User: The target is an OsmC family peroxiredoxin from Streptococcus, and the binder is a 72-residue minibinder.

Target sequence: MYHHHIYGDRLFHTRSNGYGTSVELFGSTENGETPMSLMNIALASCVTMCVQSFWKHTFGDNQARIETSIDYEEGGFYLNVTLPALLTQHLENALRDFVAQKCRVKQLLAKDVTVVIDFHYHSKGA

Starting binder: SEEEMERVLFPAVRYVNRAMEENPDLTQERGEKILDKIEKMIEKAFESGGDESEEEIMEKVIAKIEELIAQN

In silico complex, binder last:
């Protein structure tokens, strides 16, 4: 169960009240985050957390540093996830299946919305 | 079983990644080739239904990793 109050005090401006720091939203990225830019944040964060969970289950590592970038354009989300370990094809496939099963934000999207996730390796030492 | 294979595969992947962190001469390209060979070796060992234990397979896998690291 999720419960929030949204307070709109002027055209294209809102503040939230929920579970922590208020989230301020605008109508244009010139002023701050927007409802659509928040969708990028929600989806990318959910994918990142699924990858974090995979690292804990697979490698026993709850400190894995996972970075994700995301773009939205023309009805599609395009994510690049940077991993702290080089995986075999078997493990990359397992990771993809795990994300597909566990990412509830992705599951809420309309069926015709494209979501593309690419995985890349970057060593911890960098 | 797949679970048994993964009990060998996960530590093997960790071992190679640790070696890459500790050995600057072990490039990502070499690491990828090692991991590909090791994955196939492990898959074959569990697919064939041989009488080797997980411990015996893991010993062979570690020895193979070290052999491949020592090569150019």
């Amino acid at each position: 169960m999720y419960h929030h109050h949204i307070y709109g005090d002027r055209l294209f401006h809102t503040r939230s009240n929920g579970y922590g720091t208020s989230v301020e939203l605008f109508g244009s990225t010139e002023n701050g985050e927007t409802p659509m830019s928040l969708m990028n944040i929600a989806l990318a964060s959910c994918v990142t957390m699924c990858v974090q969970s995979f690292w804990k289950h697979t490698f026993g590592d709850n400190q894995a540093r996972i970075e994700t970038s995301i773009d939205y354009e023309e009805g599609g989300f395009y994510l690049n996830v940077t991993l702290p370990a080089l995986l075999t094809q078997h493990l990359e496939n397992a990771l993809r299946d795990f994300v597909a099963q566990k990412c509830r934000v992705k599951q809420l999207l309309a069926k015709d919305v494209t979501v593309v996730i690419d995985f890349h390796y970057h060593s911890k030492g960098a | 079983s797949e679970e048994e294979m993964e009990r060998v595969l996960f530590p093997a992947v960790r071992y190679v990644n640790r070696a890459m962190e500790e050995n600057p001469d072990l490039t990502q390209e070499r690491g990828e080739k090692i991991l590909d060979k090791i994955e196939k070796m492990i898959e074959k060992a569990f697919e064939s239904g041989g009488d080797e234990s997980e411990e015996e397979i893991m010993e062979k896998v570690i020895a193979k990793i070290e052999e491949l690291i020592a090569q150019n």

How does this design sit on the target?

Advisor: Its first two helices cover a largely nonpolar patch. On helix 1, binder M5, E6 and L9 gather around target H90, binder F10 and V13 cover target T58, F59 and L91, and binder N17 and M20 meet target L86. On helix 2, binder Q28 touches target Y121, while binder E32, L35 and E39 follow the target from L86 through T88 to H90.

All structures and binding changes here are a computational model's predictions, not observations. Each trial alters the best design so far, called the template, and is compared with it.

User: What does M5Q/R14Y do?

Advisor: It gives a predicted loss. In the template, binder M5 rests against target H90, and binder R14 only grazes target T58 and F59. The variant cannot be placed reliably, so there are no new contacts to show which substitution is responsible.

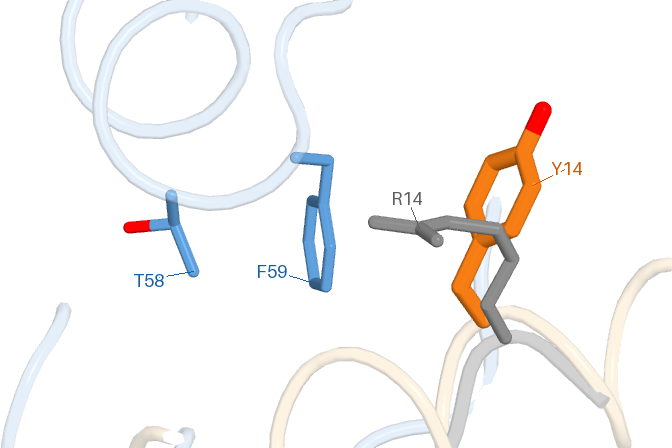
Binder R14Y beside target T58 and F59, with the old side chain gray, the new one orange and target residues blue. Only one of the repeated predictions is pictured each time, with dashes for its possible hydrogen bonds; the text follows the consensus of the predictions, so the two can differ.

User: What about E6M?

Advisor: Predicted binding is about the same, so the template stays. Binder E6 hydrogen-bonds to target H90, whereas methionine lies against target H90 and L91. Binder E2 picks up a hydrogen bond to that histidine, and binder L9 reaches target L91, which may offset the missing bond.

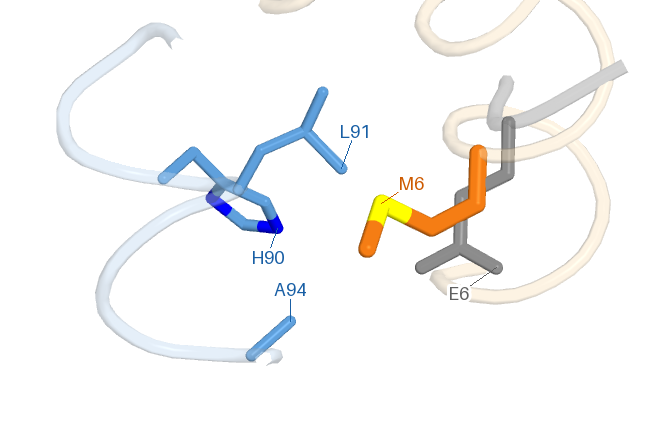
Binder E6M with target H90, L91 and A94.

User: And Q28D/L35I, on helix 2?

Advisor: That design is far less likely to bind, by the model. Binder Q28 touches target Y121 and binder L35 lies over target L86 and T88, but their replacements have no dependable placement. A shorter, charged side chain at 28 or branching near the backbone at 35 could each spoil the fit.

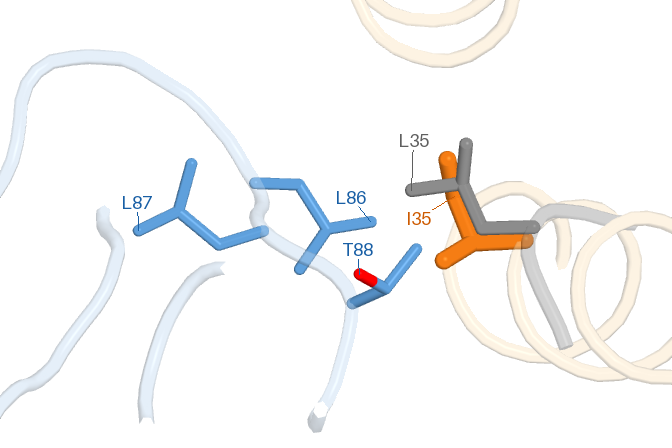
Binder L35I with target L86, L87 and T88.

User: How does F10Y/M20N fare?

Advisor: The result is a predicted loss, with no trustworthy arrangement of the complex. In the template, binder F10 meets target T58 and L91, and binder M20 meets target L86 and Y121. Both substitutions add polarity against mostly nonpolar partners, so either could be at fault.

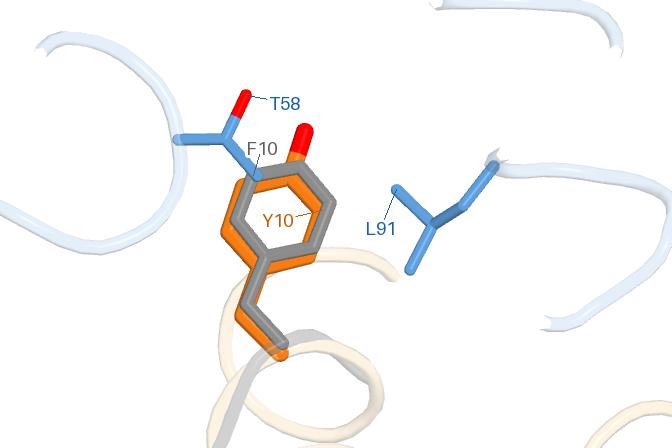
Binder F10Y with target T58 and L91.

User: What happens with F10A?

Advisor: It brings a predicted gain and becomes the template. Alanine keeps the contact with target T58 and trades target L91 for F59, while binder E6 now also rests against target H90. The ring may have been too bulky for helix 1 to settle well.

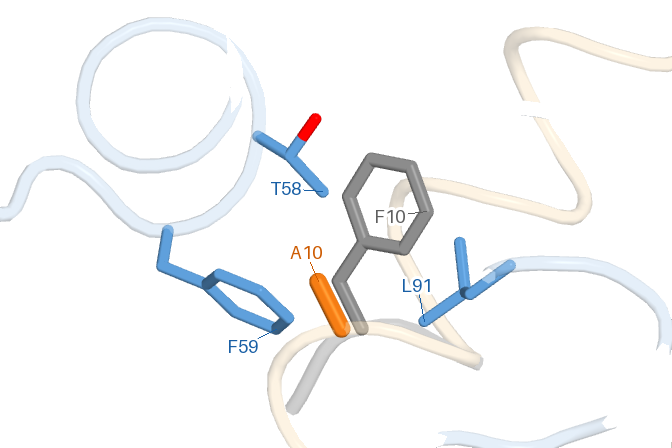
Binder F10A with target T58, F59 and L91.

User: What comes of R14I/M20Y?

Advisor: The model finds it more likely to bind, and both substitutions carry forward. Binder I14 stays against target F59, without arginine's hydrogen bond to that residue's backbone. Binder Y20 keeps target L86, exchanges target Y121 for K124, and hydrogen-bonds to that lysine through its own backbone. The backbones of binder loop residues N23 and L26 also bond to the lysine, and binder L9 gains target L91. The credit belongs to the pair.

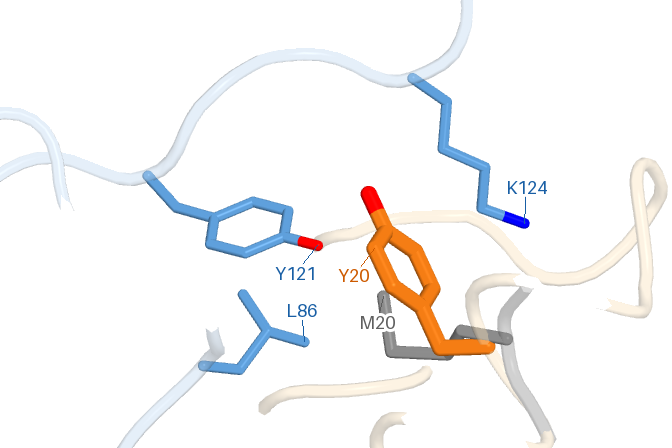
Binder M20Y with target L86, Y121 and K124.

User: What does E2K do?

Advisor: It leaves predicted binding essentially unchanged and is not kept. Binder E2 leans on target H90 in this template, and lysine does likewise, suggesting that the sign of the charge matters little here.

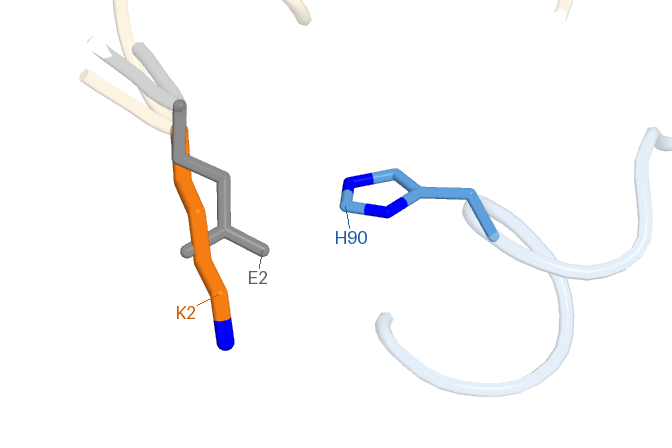
Binder E2K with target H90.

User: And E2H/L9F?

Advisor: This is a large predicted loss. Binder H2 only brushes target H90, and binder F9 meets target T88 and H90 where leucine met H90 and L91. Binder M5 and E6 also lose their hold on target H90. The larger ring may disturb this cluster, though its effect is not separated from that of E2H.

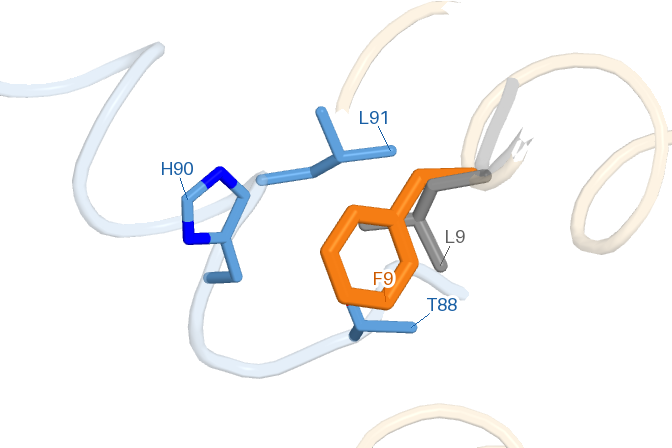
Binder L9F with target T88, H90 and L91.

User: How about V13W/N23Y?

Advisor: Binding becomes far less likely, by the model, and no reliable complex emerges. Binder V13 sits against target F59 and L91, where tryptophan may simply be too big. Tyrosine could also upset the binder loop in which the N23 backbone bonds to target K124.

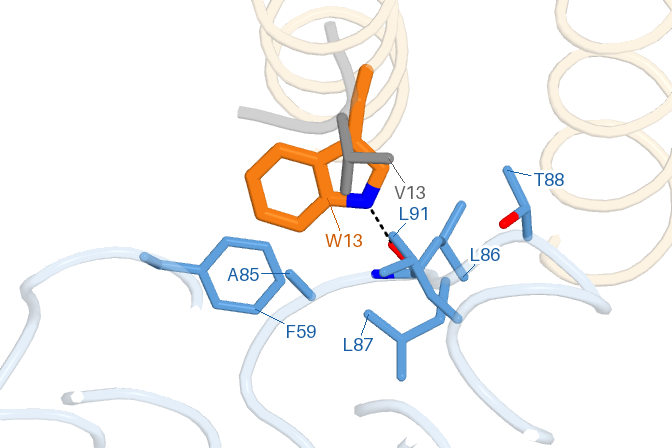
Binder V13W with target F59, A85, L86, L87, T88 and L91.

User: What is the effect of Y20L/E21R?

Advisor: The prediction is about level, so the template stands. Binder L20 gives up tyrosine's packing against target K124 but keeps the backbone hydrogen bond to it, along with the contact to target L86. Binder E21 hardly reaches the lysine, and R21 finds no lasting partner. The ring at 20 appears dispensable, at least in this pairing.

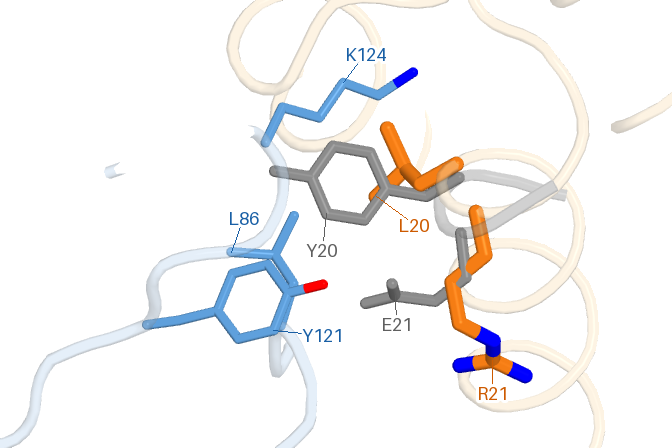
Binder Y20L/E21R with target L86, Y121 and K124.

User: What about E39D?

Advisor: A predicted loss follows. Binder E39 lies against target T88 and H90, hydrogen-bonding to the threonine and to the histidine's backbone. Aspartate keeps that backbone bond and still touches the threonine, but loses the rest. Binder M5 and E6 also let go of target H90, although binder E2 gains a bond to it. With the charge unchanged, shorter reach is the likely cause.

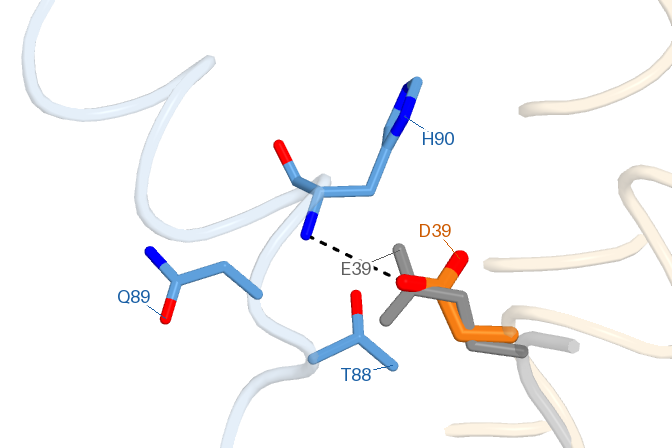
Binder E39D with target T88, Q89 and H90.

User: And I14R/E39D?

Advisor: It too is less likely to bind, by the model. Binder R14 touches target F59 as isoleucine does, while binder D39 again lacks the hydrogen bond to target T88. Binder E6 loses target H90, and binder E32 loses target L86. Since E39D alone is a predicted loss, this says little about position 14.

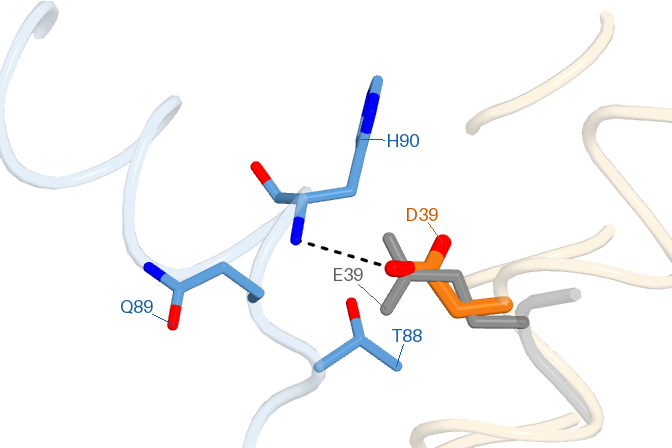
Binder E39D, from the I14R/E39D pair, with target T88, Q89 and H90.

User: How does E6S/N23D turn out?

Advisor: It comes out as a predicted loss. Binder E6 touches and hydrogen-bonds to target H90, but serine makes no lasting contact, and binder M5 slips off the histidine too. Binder D23 retains asparagine's backbone bond to target K124. The contacts point toward serine being too short, though the new charge at 23 may contribute.

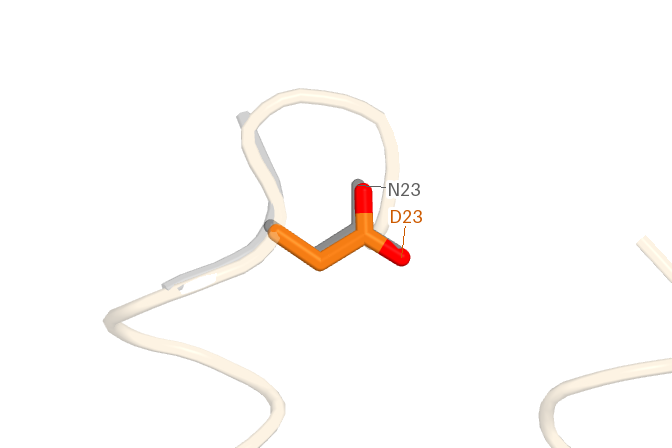
Binder N23D, with no target residue near enough to be drawn.

User: What does E2D/L35R give?

Advisor: It gives a large predicted loss, and the binder's position becomes uncertain. Binder E2 touches target H90 in the template, and binder L35 covers target L86 and T88. As position 2 tolerates lysine, a long, charged arginine on the leucine's mostly nonpolar patch is the likelier cause, but it is not isolated here.

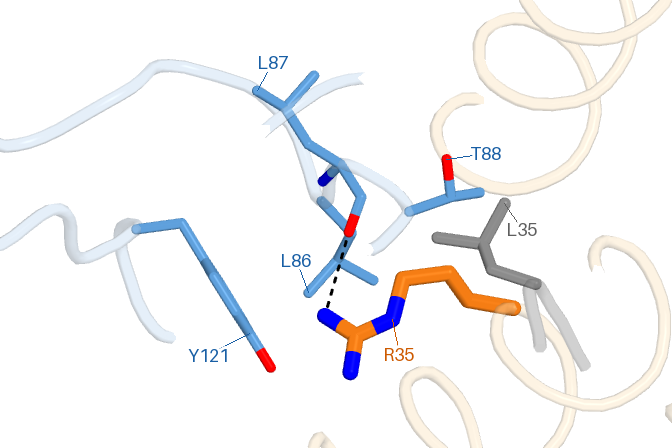
Binder L35R with target L86, L87, T88 and Y121.

User: What happens with Q28E/E39Y?

Advisor: By the model, the design is less likely to bind. Binder Q28 touches target L86 in this template, whereas E28 contacts and hydrogen-bonds to target Y121. Binder Y39 still meets target T88 and H90 and bonds to the histidine, but lacks glutamate's bonds to the threonine and the histidine's backbone. Binder M5 and E6 lose target H90 as well. The new bonds apparently do not repay those losses.

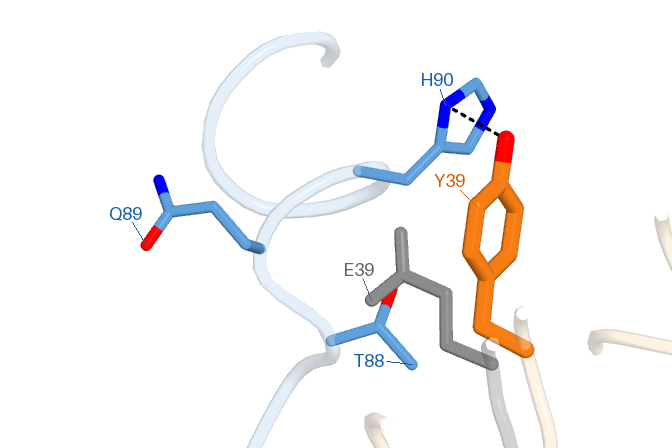
Binder E39Y with target T88, Q89 and H90.

User: What about M5Q alone?

Advisor: The predicted loss is large. Binder M5 rests on target H90, while glutamine holds no stable contact, and binder E6 stops packing against the histidine. The two side chains are similar in size, so methionine's nonpolar character probably matters. That fits the earlier M5Q/R14Y result, although the template differs.

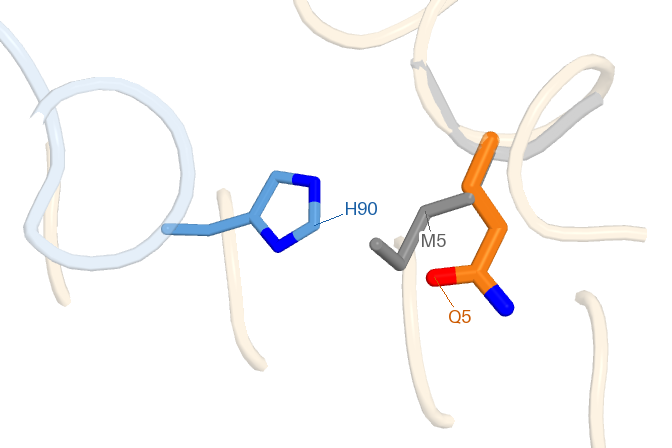
Binder M5Q with target H90.

User: And L35D?

Advisor: This variant is far less likely to bind, by the model, and has no reliable placement. Aspartate replaces the leucine covering target L86 and T88 with a short, charged group that is costly to remove from water. Every trial that changes binder L35, even to isoleucine, is a large predicted loss, so shape may matter alongside polarity, though only this one isolates the position.

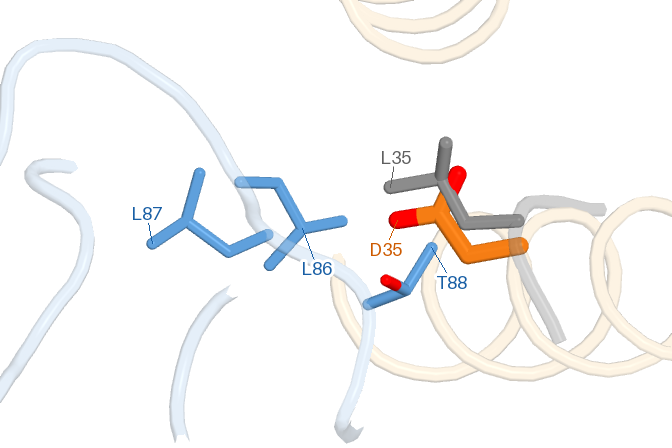
Binder L35D with target L86, L87 and T88.

User: How does E32M/E55Q fare?

Advisor: It yields a predicted gain and becomes the template. Binder E32 touches target L86, and methionine keeps that contact while reaching target Y121. Binder position 55, on helix 3, has no lasting target contact before or after. A flexible nonpolar chain against leucine and tyrosine is a plausible explanation, but an indirect contribution from E55Q cannot be excluded.

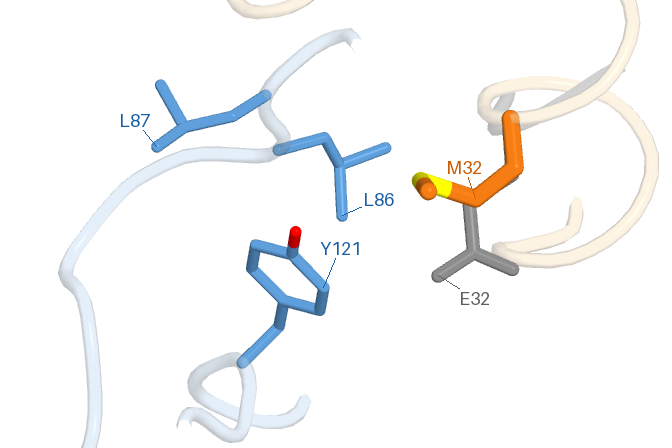
Binder E32M with target L86, L87 and Y121.

User: Which design is best overall?

Advisor: It is the one carrying F10A/R14I/M20Y/E32M/E55Q. By the model, it is far more likely to bind than the starting design, and its interface is predicted with confidence.

Final binder: SEEEMERVLAPAVIYVNRAYEENPDLTQERGMKILDKIEKMIEKAFESGGDESEQEIMEKVIAKIEELIAQN

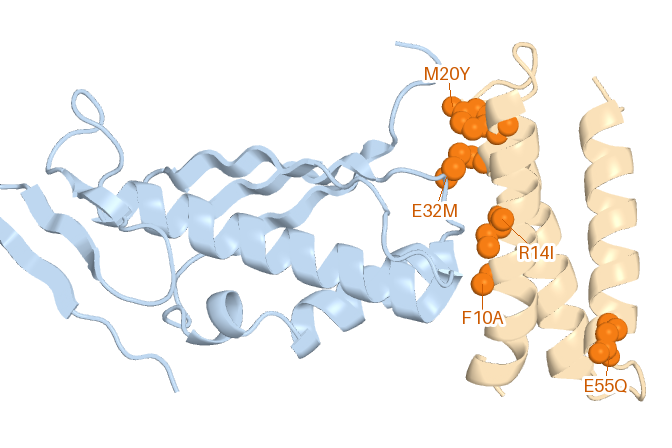
The whole final complex, with the target pale blue, the binder pale orange and side chains that differ from the start as orange spheres.

User: What does this target want from a binder?

Advisor: The predictions favor nonpolar cover from target L86 to L91, supported by well-placed hydrogen bonds. Around target T88 and H90, that means binder M5 and L9, with the long glutamates E6 and E39. Against target L86, it means leucine at binder 35, with methionine at 32 and tyrosine or leucine at 20, the latter positions judged only from paired substitutions. Binder N17 bonds to the backbone of target L86, but no trial tests it.

Facing target T58 and F59, the predictions favor a small alanine at binder 10, with nonpolar V13 and I14 nearby. Target K124 is held mainly by the binder's backbone at 20, 23 and 26, so local shape may count more there than side-chain identity.

They disfavor polar glutamine at binder 5, charge at 35 and a shortened acid at 39. Less certainly, because other substitutions accompany them, they also argue against serine at 6 and bulky rings at 9, 13 and 39.